# Designing a minibinder for the transcriptional repressor NrdR

Target, NrdR from Actinomycetota: MRCPYCFRDEDRVVDSRTVDDGDAVRRRRECLACGRRFTTFEKVAEDTKIVVLKRRGARESFDREKVAQGMRAALKNRPFSDSEIDALAADVEEEIRSFKEEVTSQEIGQIVLRRLFEVDEVGYMRFASVYKGFERLQDFTEEASFVSPAVLEKREDDRDVGE

Starting binder: EPGDVLVVEFRGKEFRLPLPPDISAEVEQSPKNPDVLKITFRTPDGEIFFQLLLRRKLSEEQFERTLRFLIYQAGWYFRNQ

All structures here are computed models, and every binding outcome is a prediction drawn from them rather than a measurement.

## 1. L52I

Provided L52I is present, the binder's predicted hold on the target stays about the same. On binder strand 5, leucine grazes target R114, whereas isoleucine grazes target Q110. Exchanging similar hydrophobic side chains probably matters little with so slight a contact, and the starting design remains the running best.

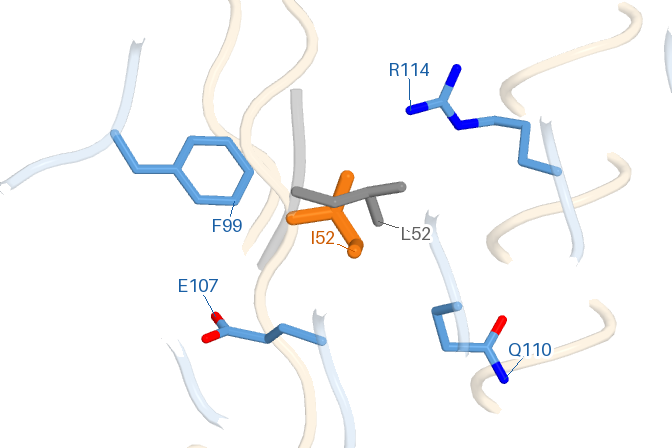
L52I near target F99, E107, Q110 and R114, with the old side chain gray, the new one orange and target residues blue. In every panel, a dashed line is a polar contact in that particular model; the discussion ignores those that don't recur across predictions.

## 2. E47S

After E47S, the binder shows a large predicted gain in affinity and becomes the running best. Neither side chain at this strand 5 position touches the target steadily, so local contacts do not explain the gain. Elsewhere, binder V36 now packs against target S98 and F99, and binder T66 hydrogen-bonds to target E118, while binder L53 leaves F99. Removing the charge may change how the binder settles.

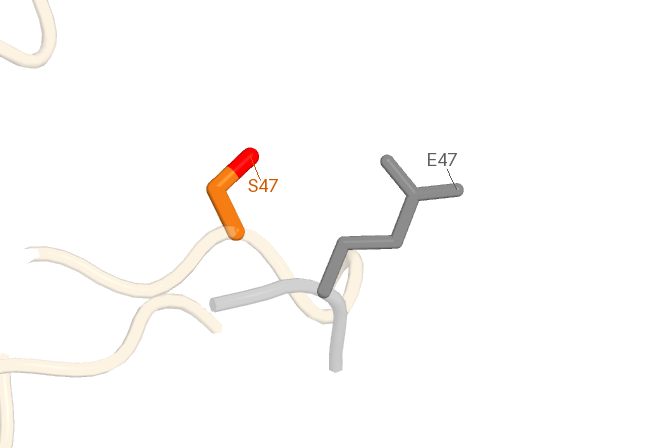
E47S, with no target residue close enough to be drawn.

## 3. R56F

As a result of R56F, much of the predicted affinity is lost. The arginine, in a binder loop, forms a salt bridge with target E94, and the mutant has no reliable modeled placement. Phenylalanine cannot pair with a carboxylate, which plausibly accounts for the loss.

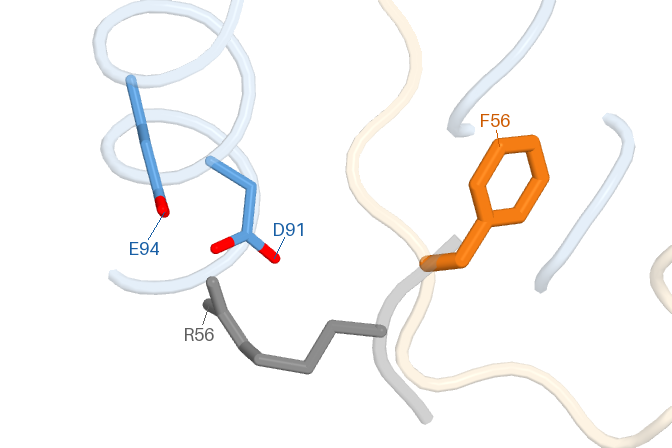
R56F beside target D91 and E94, with the mutant laid onto the earlier pose.

## 4. R65L

For R65L, the prediction is binding greatly weakened relative to the running best. From the binder's helix, arginine packs on target F117, hydrogen-bonds to the backbone of F117 and V147, and forms a salt bridge with E121. Leucine instead rests against target A150 and K154. Hydrophobic contact alone seems a poor substitute for arginine's reach and charged tip.

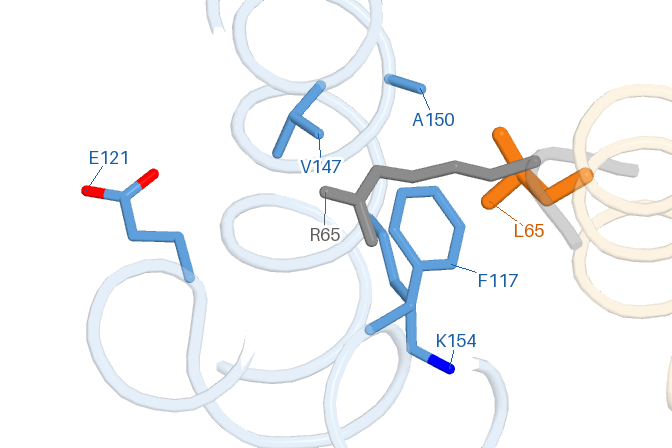
R65L among target F117, E121, V147, A150 and K154.

## 5. Y77F

It seems that Y77F, when placed in the running best, is strongly unfavorable to predicted binding. The tyrosine on the binder's helix only brushes target Q106, while phenylalanine packs on Q106 and Y131. However, the binder shifts, and its T66 and Q73 lose hydrogen bonds to target E118 and Q110, respectively. The rearrangement may cost more than the packing supplies, though the contacts do not reveal why the hydroxyl matters.

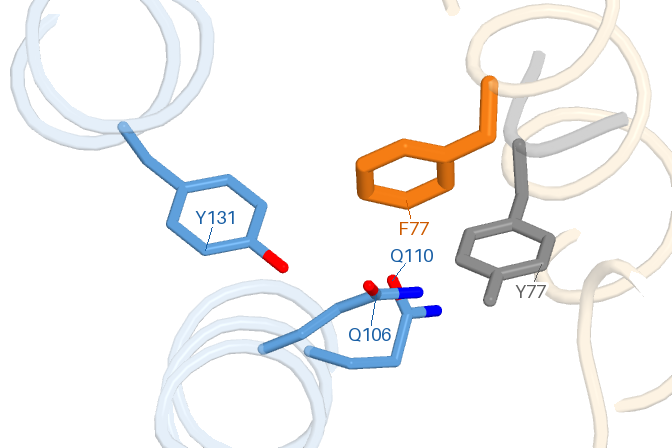
Y77F near target Q106, Q110 and Y131.

## 6. E28I/R68Y/Q73Y

With E28I/R68Y/Q73Y present, the binder's predicted hold loosens sharply. Beforehand, binder E28 on strand 3 packs on target F99, while on the helix R68 grazes target F146 and Q73 hydrogen-bonds to target Q110 and K132. The mutant cannot be placed with confidence. Disturbing the glutamine's bonds is one possible cause, but the mutations cannot be judged separately.

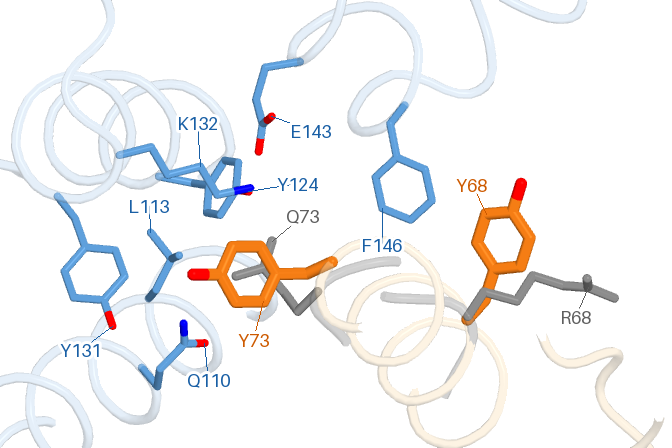
Q73Y and R68Y, laid onto the earlier pose, near target Q110, L113, Y124, Y131, K132, E143 and F146.

## 7. L52A/L58I

After L52A/L58I, the binder shows a predicted loss in affinity relative to the running best. Binder L52, now more engaged than at the start, packs on target E95, F99 and I111 and makes a backbone hydrogen bond to R114. Alanine merely skims F99. In the following binder loop, isoleucine gives up L58's packing on target E118, and the pose shifts. Lost packing at either site could be responsible.

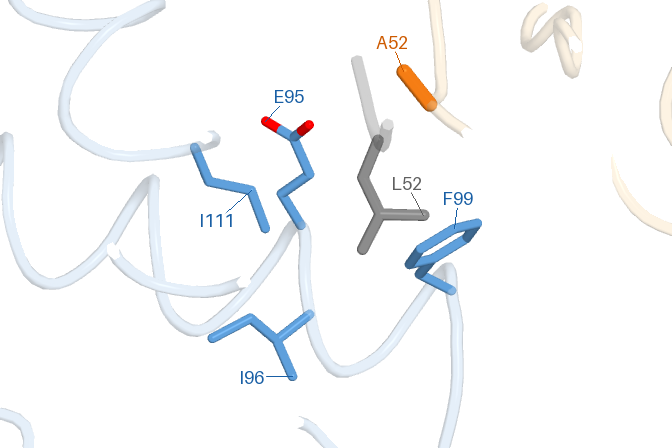
L52A facing target E95, I96, F99 and I111.

## 8. V36P

As a result of V36P, predicted affinity falls steeply. The valine on binder strand 4 lies against target E95, S98 and F99, whereas the proline mutant finds no dependable pose. Proline lacks a backbone NH and restricts the chain, so it probably distorts the strand that presents this contact.

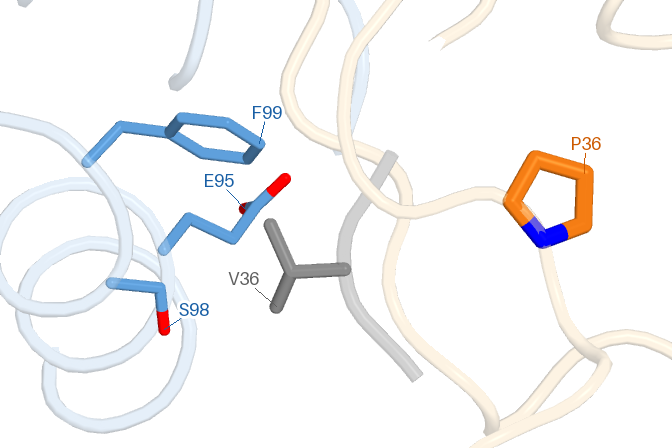
V36P beside target E95, S98 and F99, with the mutant laid onto the earlier pose.

## 9. L54N/F69W

For L54N/F69W, binding is predicted to improve, and the mutant becomes the running best. On binder strand 5, asparagine keeps the leucine's contact with target E95 but releases D91. On the helix, tryptophan retains phenylalanine's packing on target L113, R114, F117, Y124 and F146 and adds a hydrogen bond to Y124. A polar residue may suit the acidic surface, and a broad ring the largely hydrophobic patch, but neither mutation can claim the gain alone.

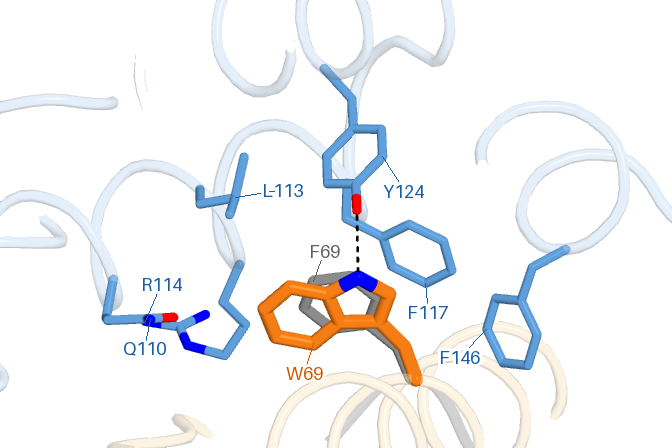
F69W among target Q110, L113, R114, F117, Y124 and F146.

## 10. L52E/L58N/Q73Y

It appears that L52E/L58N/Q73Y is unfavorable to predicted binding. Binder E52 keeps target F99 and gains a salt bridge with K100, but abandons E95, I96, I111 and the backbone bond to R114. Binder N58 loses target E118. Binder Y73 adds packing and still hydrogen-bonds to target Q110, though no longer to K132. The new contacts apparently fail to repay those surrendered.

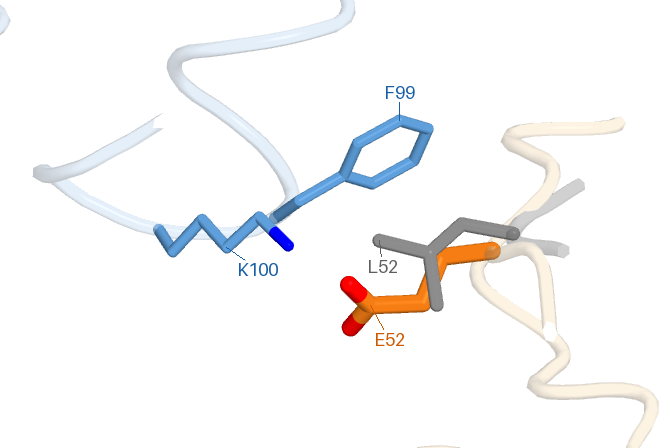
L52E near target F99 and K100, with the old binder laid onto the new pose.

## 11. F50D/L53M/W69F

Provided F50D/L53M/W69F is present, the predicted hold tightens, making this the running best. On binder strand 5, aspartate gives up F50's packing on target K100 and E107, while methionine turns L53's glancing contacts into packing on target R114. Binder F69 covers the same patch as tryptophan without bonding to target Y124, so that bond looks dispensable. Methionine's flexible chain may fit well along the arginine, although its contribution is not isolated.

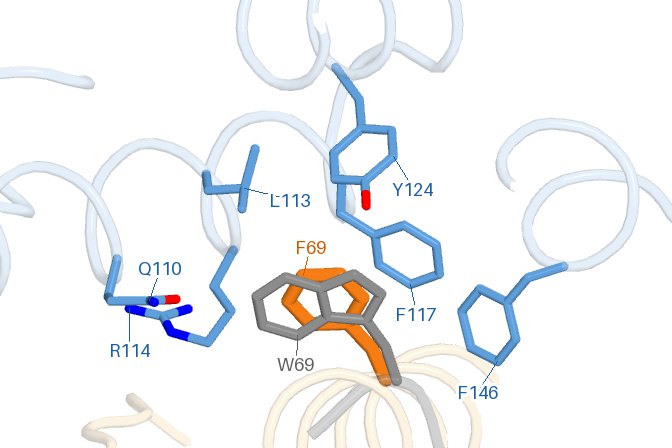
W69F among target Q110, L113, R114, F117, Y124 and F146.

## 12. Q29M/N33R/F69M

After Q29M/N33R/F69M, the binder is predicted to have lower affinity than the running best. Binder position 29, on strand 3, only grazes target F99 either way. In the adjoining loop, R33 replaces a hydrogen bond to target E94 with a salt bridge. Binder M69 keeps target R114, F117 and F146 but loses L113 and Y124. Incomplete filling of this patch is a plausible, unseparated cause.

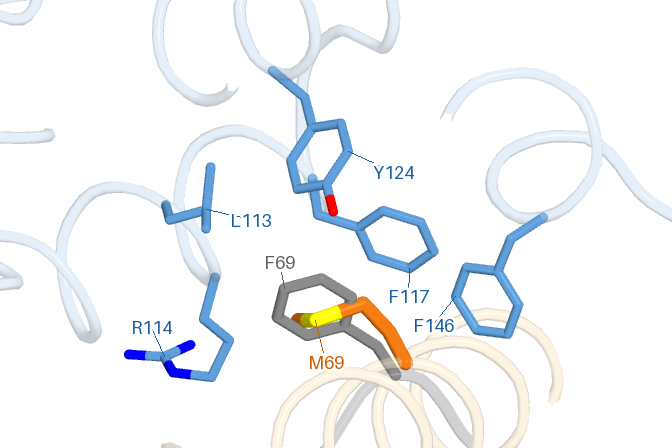
F69M facing target L113, R114, F117, Y124 and F146.

## 13. F69P

As a result of F69P, a large share of predicted affinity is lost. Of the target patch that phenylalanine covers, proline reaches only F117, and binder T66 also loses its bond to target E118. Proline probably both leaves the patch unfilled and disrupts the binder's helix.

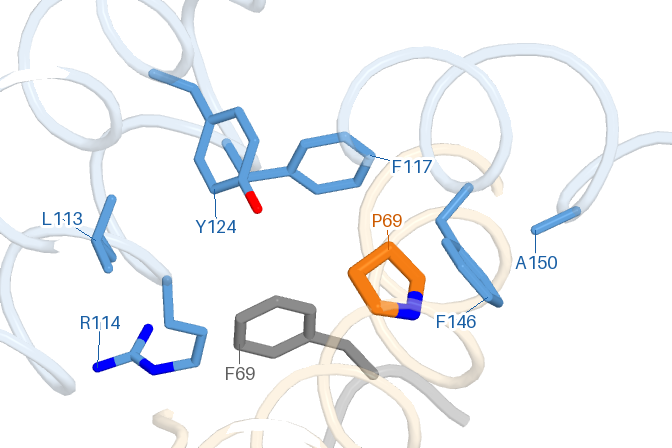
F69P near target L113, R114, F117, Y124, F146 and A150.

## 14. S30T/L37N/K57A

For S30T/L37N/K57A, the prediction is weaker binding than the running best. In a binder loop, threonine still packs on target S98 but loses serine's hydrogen bond to that residue's backbone and its contact with F99. On strand 4, binder N37 drops a faint touch on target F99, and in another loop A57 forfeits lysine's salt bridge with target D91. The lost polar pairings are likely contributors.

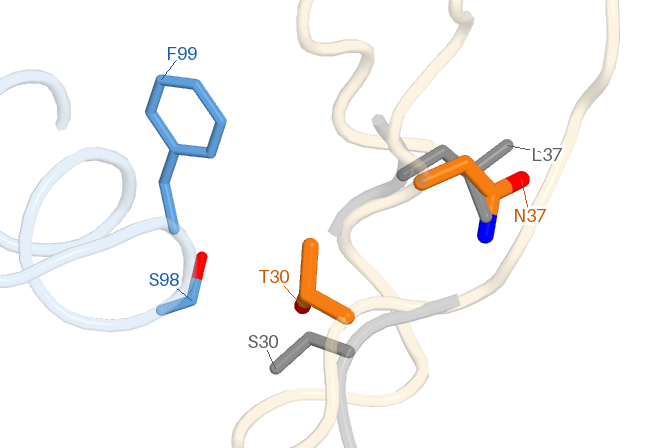
S30T and L37N near target S98 and F99.

## 15. L52R/M53K/Y72V

It seems that L52R/M53K/Y72V, when placed in the running best, lowers predicted binding. Binder R52 forms salt bridges with target E101 and E107 but loses the backbone bond to R114. Binder K53 pairs with target E95, yet lies near the like charge of R114. On the helix, V72 keeps target F146 but loses tyrosine's hydrogen bond and packing with E143. The pose shifts, and the added salt bridges apparently do not compensate.

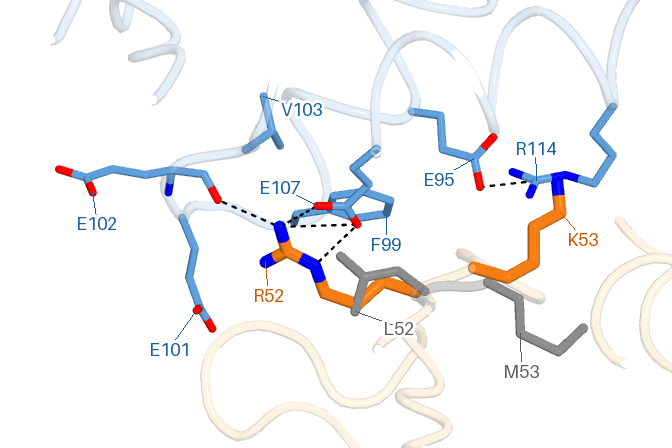
L52R and M53K near target E95, F99, E101, E102, V103, E107 and R114, with the old binder laid onto the new pose.

## The resulting design

The best design overall is mutant 11, which differs from the start by E47S/F50D/L53M/L54N. It is predicted to bind far better, with a confidently modeled interface.

Final binder: EPGDVLVVEFRGKEFRLPLPPDISAEVEQSPKNPDVLKITFRTPDGSIFDQLMNRRKLSEEQFERTLRFLIYQAGWYFRNQ

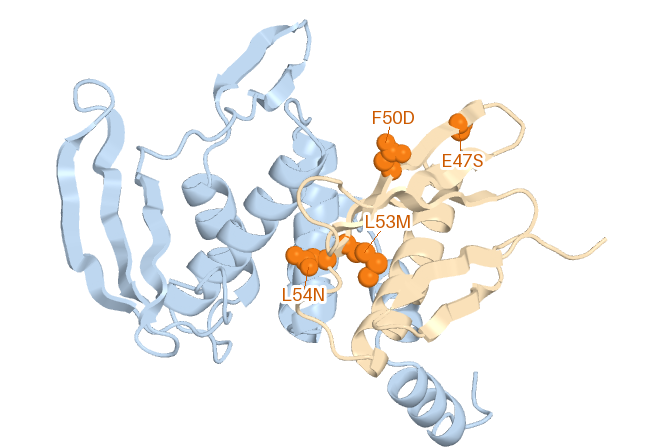
The final complex, with the target pale blue, the binder pale orange and side chains that differ from the start as orange spheres.

## What NrdR wants from a binder

On the binder's helix, the predictions favor an aromatic ring at 69, phenylalanine or tryptophan, against target L113, R114, F117, Y124 and F146. They also favor keeping R65 beside target F117 and tyrosine at 77. Polar partners accompany these in the best model: binder T66 with target E118, Y72 with E143, and Q73 with Q110 and K132.

On the strands and loops, the predictions favor binder V36 and L52 against target E95 and F99, S30 bonded to the backbone of target S98, and L58 against target E118. Basic residues at binder 56 and 57 suit the acidic surface around target D91 and E94. Serine is preferred to glutamate at 47 despite making no steady contact. Support for D50, M53 and N54, and for keeping S30, K57, L58, Y72 and Q73, comes only from combined mutations.

The predictions disfavor proline at 36 or 69 and hydrophobic replacements for the arginines at 56 and 65. More tentatively, they argue against shrinking or charging position 52, even when doing so creates a new salt bridge.